# Fitting a minibinder to ribosomal protein uL10

The surface this binder covers is a largely hydrophobic helical stretch near the C-terminus of large ribosomal subunit protein uL10 from Malacoplasma penetrans, together with some neighbouring loops. The binder has 77 residues and three helices.

Target sequence: MKKIIQFKDNLSSEISEQIKSSKSFIIFEYLGLDAATITKLRKDLFKTGSKLLVLKNNILRRALEKANIKEFGDLVGPNAIVWGTEDEIAPLKEVFNLTKDNECIKIKGSYVEGTFLDAQKTMSIASLPNREGLYSMLLSCLTGPIRGVLYALKAVSETKN

Starting binder: NREEKILEEAEKELEELIKEFREVRKKVPRKTIKEIVREEAEEQLEEIEKAIERTKNPRWKRILQIFKDFWEELKNV

Structure prediction before any mutation:
């Protein structure tokens, strides 16, 4: 019992450190994906300096908790994580490309340069032809709250005084 | 190049938002500004500080610092 708990904790810590050192990562559900397709994905990811890891959800949840990442919520079904240290968009693009031929893949979301992207935003960024679109999307995530506050103040200033 | 263009665009956009905020601020009671801004600023600063710690891109880190400085200014209205 203690040895198994310690082994799971050590593995979770190791994965957490890899997540923290990455430029980006993506989590997806792969139920129904065959071994040949997973092997092809590993091979394509290797070319871009990215890594695929299939983990039990309890270990993945613990690794995310250790990295102080809470946005993925409950992970249902078998999940995999892909991360990259060299190219921040490559993990997203390679998984997105796989979804075109494999309807069983469900993207759960991603992190790019410290910013969480939900499944919809992840697919939007992954479909872009260039990195300029990536930074435009990330900037939008940062400016949105500023615009929200500004619009609230404008609404107040335009009330009768 | 492209990264400097992105930084310049971010700085320009923030400058325009800051100008717009300052004009609107003149028309709003300070108490109301405080009510609208402080909670959001605290939330945004927490998330921005996490992103600064985690990003591996020094140019993106500088952009994040610009957003942090903006929210800190708004928080101290």
């Amino acid at each position: 019992m203690k040895k198994i708990i310690q082994f799971k904790d050590n593995l979770s810590s190791e994965i957490s450190e890899q997540i923290k050192s990455s430029k980006s990562f993506i989590i997806f559900e792969y139920l129904g994906l065959d071994a040949a397709t997973i092997t092809k994905l590993r091979k394509d990811l290797f070319k871009t300096g990215s890594k695929l890891l299939v983990l039990k959800n309890n270990i993945l949840r613990r690794a995310l908790e250790k990295a102080n990442i809470k946005e993925f919520g409950d992970l249902v079904g078998p999940n995999a994580i892909v991360w990259g240290t060299e190219d921040e968009i490559a993990p997203l693009k390679e998984v997105f490309n796989l979804t075109k031929d494999n309807e069983c893949i469900k993207i759960k979301g991603s992190y790019v340069e410290g910013t969480f992207l939900d499944a919809q935003k992840t697919m939007s960024i992954a479909s872009l032809p260039n990195r300029e679109g990536l930074y435009s999307m990330l900037l939008s995530c940062l400016t949105g709250p500023i615009r929200g506050v500004l619009y609230a103040l404008k609404a107040v200033s335009e009330t009768k005084n | 190049n492209r990264e400097e263009k992105i930084l310049e665009e971010a700085e320009k956009e923030l400058e325009e938002l800051i100008k717009e905020f300052r004009e609107v601020r003149k028309k709003v009671p300070r108490k109301t500004i405080k009510e609208i801004v402080r909670e959001e600023a605290e939330e945004q600063l927490e998330e921005i500080e996490k992103a600064i710690e985690r990003t591996k891109n020094p140019r993106w880190k500088r952009i994040l610092q610009i957003f942090k400085d903006f929210w800190e200014e708004l928080k101290n209205v």

All structures here are computed, and every verdict on binding is a prediction rather than a measurement. Mutations are always in the binder. Residues numbered above 77 belong to the target, and lower-numbered target residues are identified as such.

## Round 1: phenylalanine in place of Ala10, glutamine in place of Arg54, methionine in place of Phe70

Consider these mutations together: relative to the starting design, predicted affinity falls. Arg54, in helix 2, hydrogen-bonds to the target's Tyr111 and the backbone of its Ala67 and Asn68. The shorter glutamine only rests against Gly114, a plausible cause of the decline, since positions 10 and 70 keep their partners, Leu139 and Ile146.

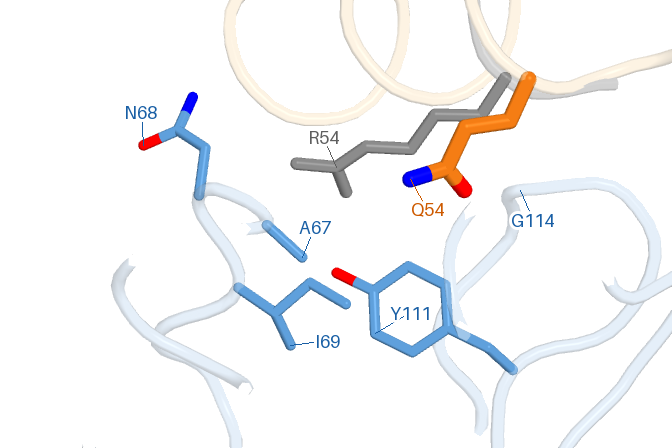
Glutamine in place of Arg54 near target Ala67, Asn68 and Tyr111, with the old side chain gray, the new one orange and the target blue. These views use one predicted model apiece and draw its polar contacts as dashes; only those that persist from model to model count as bonds in the text.

## Round 2: threonine in place of Leu14, methionine in place of Lys56

The binder bearing Thr14 and Met56 is predicted to perform like the running best. Position 14 is marginal either way. Loop residue 56 loses its contacts with the target's Lys20, Ser21 and Lys23 but keeps a backbone hydrogen bond to Glu113, suggesting the lysine side chain adds little. Neither mutation is kept.

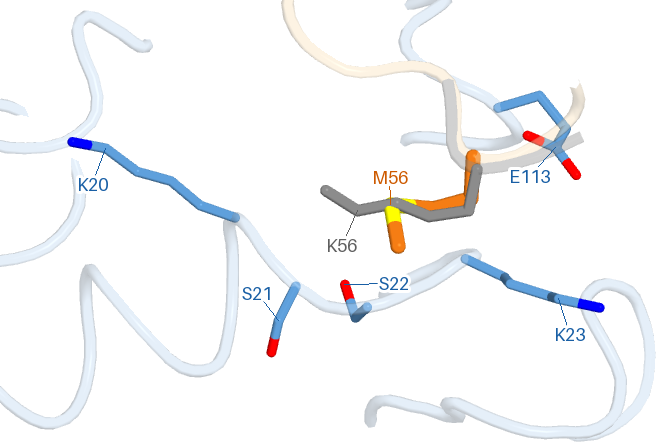
Methionine in place of Lys56 beside target Lys20, Ser21, Lys23 and Glu113.

## Round 3: leucine in place of Val28, alanine in place of Thr55

With Leu28 and Ala55 present, modelled binding appears enhanced. Both sit in loops. Leucine meets the same Leu153, Val156 and Ser157 as valine, and its extra reach may fill that patch better. Alanine gives up a hydrogen bond to Glu113, so the contacts alone don't explain the gain. Both carry forward.

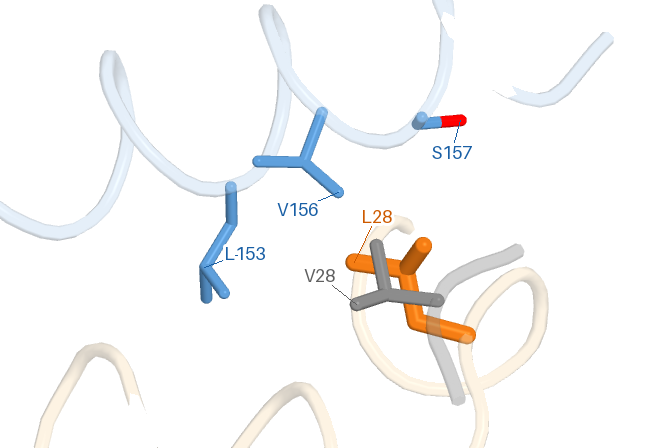
Leucine in place of Val28 against target Leu153, Val156 and Ser157.

## Round 4: lysine in place of Glu20, isoleucine in place of Leu28, aspartate in place of Asn57

Once these mutations are made, the binder is expected to grip more loosely than the running best. Helix 1 loses its salt bridge from Glu20 to Lys154, and Ile28 misses Val156. Asp57 forfeits a hydrogen bond to Tyr135 and puts negative charge beside Glu113. Mismatched charges are a reasonable suspect.

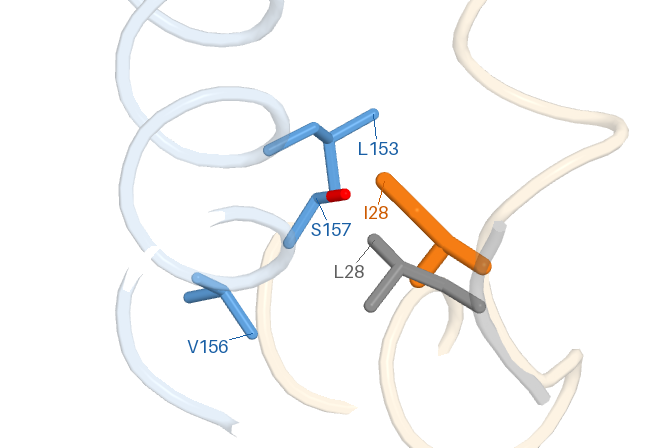
Isoleucine in place of Leu28 beside target Leu153, Val156 and Ser157.

## Round 5: valine in place of Leu17, isoleucine in place of Leu28

Consider Val17 with Ile28: predicted affinity neither rises nor falls. The shorter valine, in helix 1, only grazes Ile146 and Arg147, and Ile28 again misses Val156, though Phe21 picks up Leu150. This tolerance points to the charge changes as the likelier trouble in round 4. The running best stands.

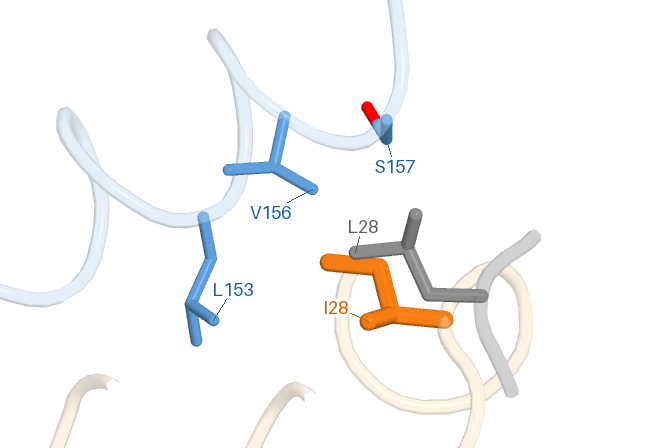
Isoleucine in place of Leu28, with target Leu153, Val156 and Ser157.

## Round 6: isoleucine in place of Trp60, tyrosine in place of Trp71

The binder bearing Ile60 and Tyr71 falls far below the running best in prediction, with no reliable bound arrangement. In helix 3, Trp60 had spanned Glu113, Tyr135, Leu138, Leu139 and Leu142, while Trp71 covered Pro145, Ile146 and Val149. Smaller side chains probably cannot replace so much nonpolar surface.

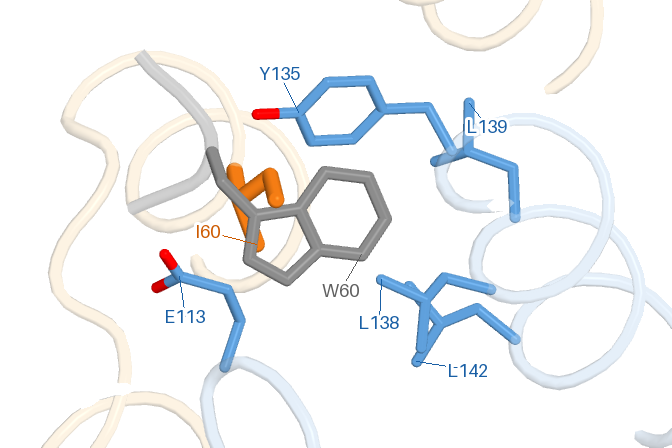
Isoleucine in place of Trp60 among target Glu113, Tyr135, Leu138, Leu139 and Leu142.

## Round 7: histidine in place of Arg2, methionine in place of Ile6, glutamine in place of Glu13

With these helix 1 mutations, computed binding appears stronger. Met6 lies against Tyr135, whereas isoleucine touched Glu132, and Gln13 settles on Leu139. Salt bridges from position 2 to Glu132 and from 13 to Arg147 disappear. Flexible methionine against an aromatic ring may outweigh those ion pairs, but its share is not isolated. All three carry forward.

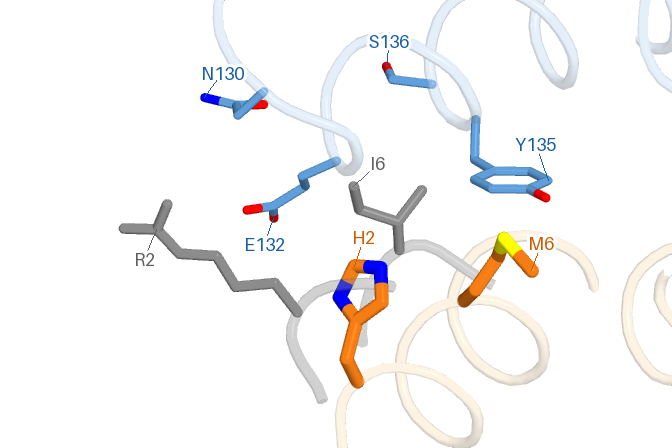
Methionine in place of Ile6 and histidine in place of Arg2 near target Glu132 and Tyr135.

## Round 8: methionine in place of Leu17, glutamine in place of Trp71

Once Met17 and Gln71 are in, the predicted grip is about as tight as the running best's. Methionine preserves leucine's contacts with Thr143, Ile146 and Arg147. Glutamine surrenders most of Trp71's packing at no evident cost, making Trp60 the likelier critical loss in round 6. Neither is kept.

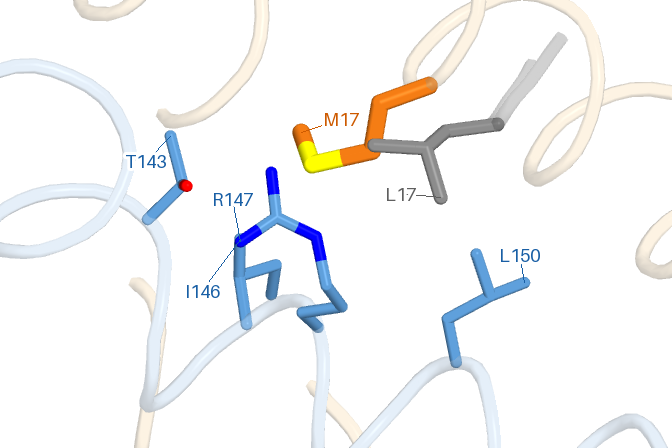
Methionine in place of Leu17 against target Thr143, Ile146 and Arg147.

## Round 9: leucine in place of Glu9, methionine in place of Ile33, tyrosine in place of Asn57

Consider Leu9, Met33 and Tyr57: predicted affinity drops. Leu9 gains packing on Leu139 and Met33 retains Leu153, but Tyr57 loses asparagine's hydrogen bond to Tyr135, and Leu17 slips off Thr143. Both replacements of Asn57 accompany declines, hinting that this loop suits a small, neutral, polar residue.

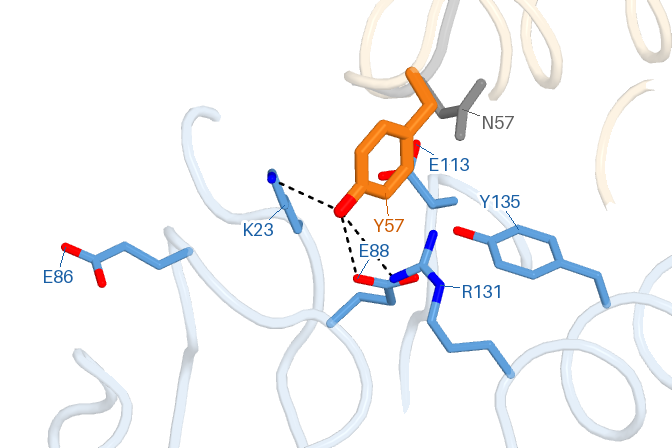
Tyrosine in place of Asn57 near target Glu113 and Tyr135.

## Round 10: valine in place of Ile33, valine in place of Ala51

The binder bearing these helix 2 valines is predicted to outperform the running best. Val33 withdraws somewhat from Leu153, while Val51 offers more nonpolar surface to Gly114, which has no side chain to obstruct it. Met6 also gains Arg131 and Glu132, and Leu7 gains Tyr135, so the benefit may be partly indirect. Both carry forward.

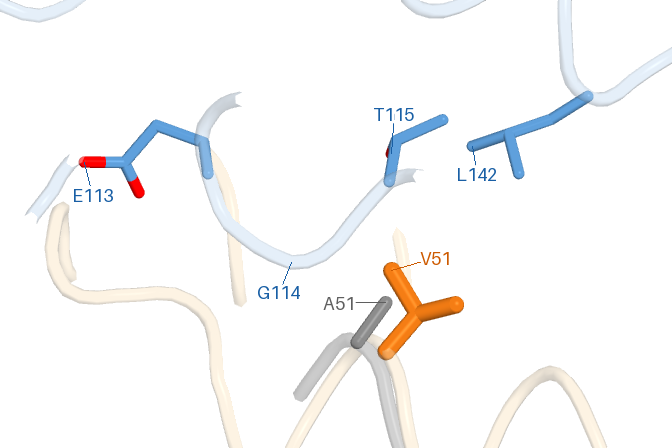
Valine in place of Ala51 near target Glu113, Gly114 and Thr115.

## Round 11: alanine in place of Leu14, phenylalanine in place of Leu64

With Ala14 and Phe64 present, modelled binding appears greatly diminished. Leu14 packs on Leu139 in the running best, and alanine loses that contact. Phe64 engages Leu142 more than leucine did, yet Trp60 loses Leu139 and Leu7 loses Tyr135. A cavity plus a bulky ring may disturb how helices 1 and 3 sit.

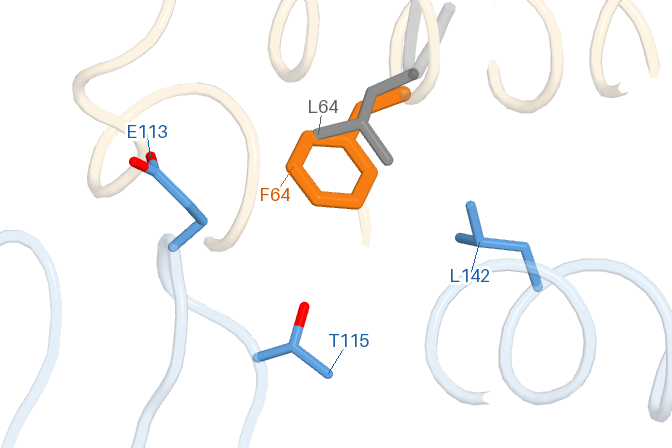
Phenylalanine in place of Leu64 beside target Leu142.

## Round 12: isoleucine in place of Met6, valine in place of Leu17

Once Ile6 and Val17 are in, the binder is expected to hold more loosely than the running best. Isoleucine keeps methionine's partners, Arg131, Glu132 and Tyr135, while valine keeps Ile146 but loses Thr143 and Arg147. Val17 was tolerated in round 5, so either it matters more in this background or branched isoleucine fits less well.

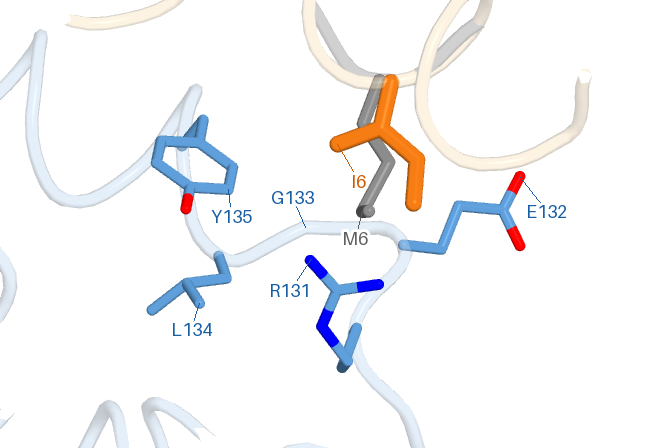
Isoleucine in place of Met6 beside target Arg131, Glu132 and Tyr135.

## Round 13: asparagine in place of Glu9, arginine in place of Gln13

Consider Asn9 with Arg13: predicted affinity is essentially unchanged. Position 9 hardly engages the target either way. Arginine preserves glutamine's hydrogen bond to Ser136 and adds packing on Leu139, so either long polar side chain seems to serve. Neither mutation is kept.

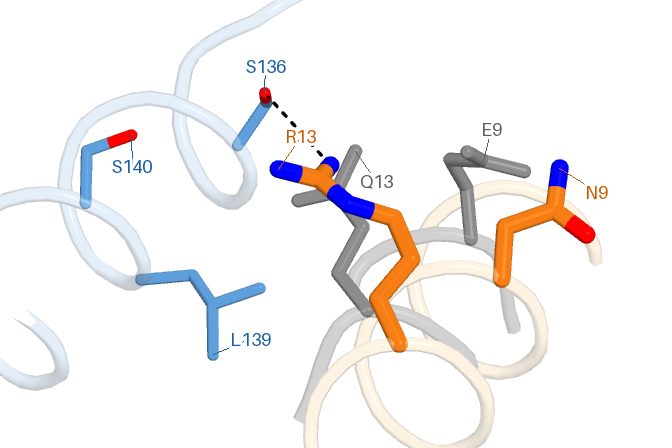
Arginine in place of Gln13 and asparagine in place of Glu9 near target Ser136 and Leu139.

## Round 14: phenylalanine in place of Leu14, aspartate in place of Glu20, leucine in place of Phe21

The binder bearing this trio does far worse than the running best in prediction. Phe21 had covered Ile146, Val149, Leu150 and Leu153, whereas leucine reaches only Leu150. Asp20 keeps the charge but loses the Lys154 salt bridge, presumably being too short. Phe14 also leaves Leu139, so helix 1 sheds contacts all along this stretch.

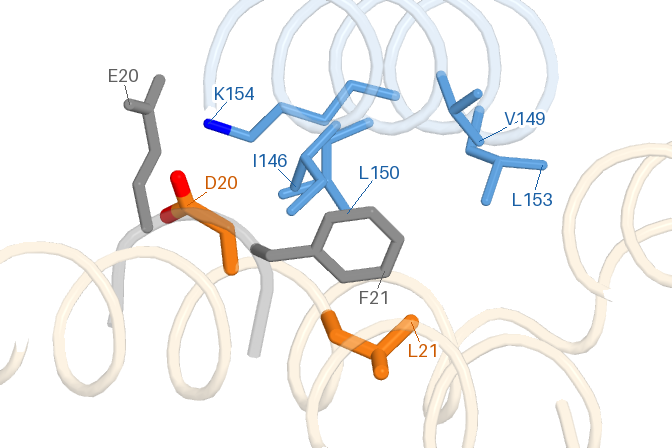
Leucine in place of Phe21 and aspartate in place of Glu20 near target Ile146, Leu150, Leu153 and Lys154.

## Round 15: threonine in place of Gln13, isoleucine in place of Glu20, arginine in place of Ala55

With these mutations, computed binding appears far weaker, and no dependable placement emerges. Isoleucine cannot form a salt bridge with Lys154, threonine may fall short of Ser136, and arginine might crowd Glu113 and Gly114. Without a trustworthy structure, these remain guesses.

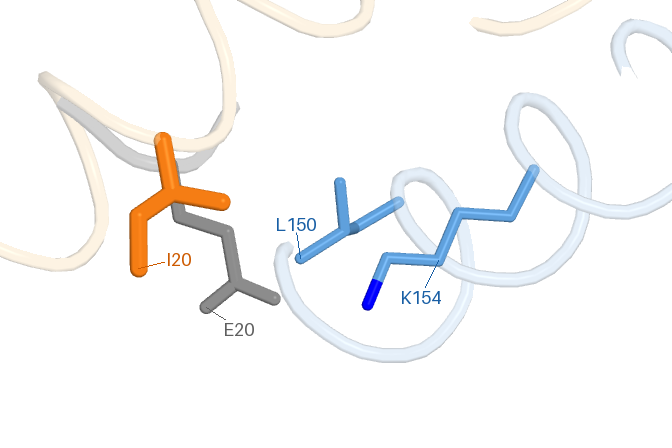
Isoleucine in place of Glu20 near target Leu150 and Lys154, with the variant overlaid on the earlier design's pose.

## Round 16: tyrosine in place of Leu17, isoleucine in place of Glu40

Once Tyr17 and Ile40 are in, the predicted grip is much looser than the running best's. Tyrosine gains a hydrogen bond to Arg147 but loses Ile146, while position 40 in helix 2 still touches Val149. The rigid ring may fit poorly where flexible methionine was accepted, though Ile40 could contribute.

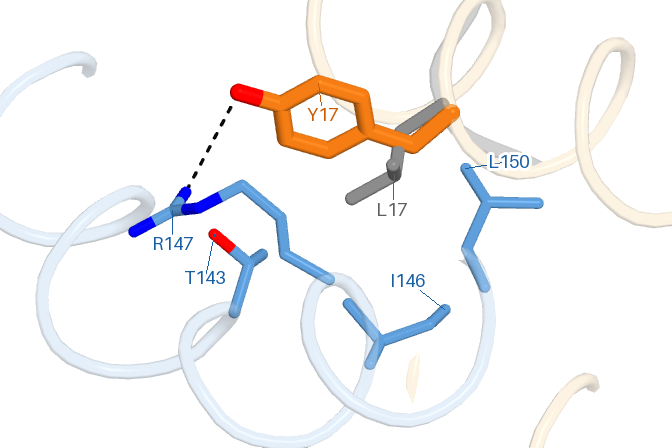
Tyrosine in place of Leu17 near target Thr143, Ile146 and Arg147.

## Round 17: isoleucine in place of Met6, lysine in place of Ala10, arginine in place of Gln13

Consider Ile6, Lys10 and Arg13: predicted affinity declines. Ile6 retains only Glu132, and Lys10 trades Tyr135 for Ser136 and Leu139, taking over the Ser136 hydrogen bond as Arg13 disengages. Since Arg13 was tolerated earlier, poorer coverage of Tyr135 is a plausible explanation.

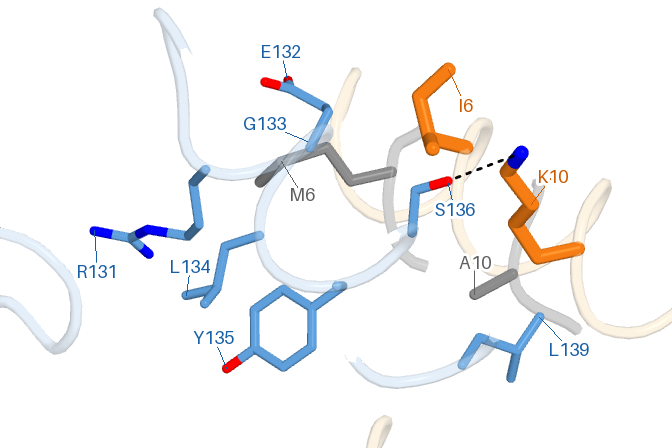
Isoleucine in place of Met6 and lysine in place of Ala10 near target Glu132, Tyr135, Ser136 and Leu139.

## The resulting binder

The overall best is the round 10 design, carrying His2, Met6, Gln13, Leu28, Val33, Val51 and Ala55. Its interface is confidently modelled, and its predicted binding is far better than the starting design's.

Final binder: NHEEKMLEEAEKQLEELIKEFREVRKKLPRKTVKEIVREEAEEQLEEIEKVIERAKNPRWKRILQIFKDFWEELKNV

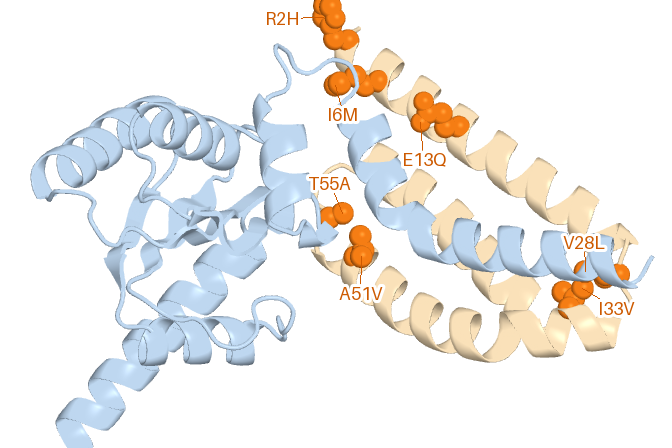
The final complex, with the target pale blue, the binder pale orange and side chains that differ from the start as orange spheres.

## What this target wants

The predictions favor continuous hydrophobic coverage from target Tyr135 to Val156, although mutations always came in groups and individual roles are inferred. Large aromatics appear central: binder Trp60 over Tyr135 through Leu142, and Phe21 over Ile146 through Leu153. Phe67 lies between them but is untested. Around these, the favored residues are methionine at 6, leucine at 14 and 28, leucine or methionine at 17, and valine at 51.

At the polar edges, the models favor Glu20 reaching Lys154, Arg54 reaching Tyr111 and the target's Asn68 backbone, a long polar residue at 13, and asparagine at 57. Lys56 and Trp71 seem more replaceable. The predictions argue against shrinking Trp60 or Phe21, shortening or reversing the charge of Glu20, placing an acid beside Glu113, and introducing aromatic rings at 14, 17 or 64.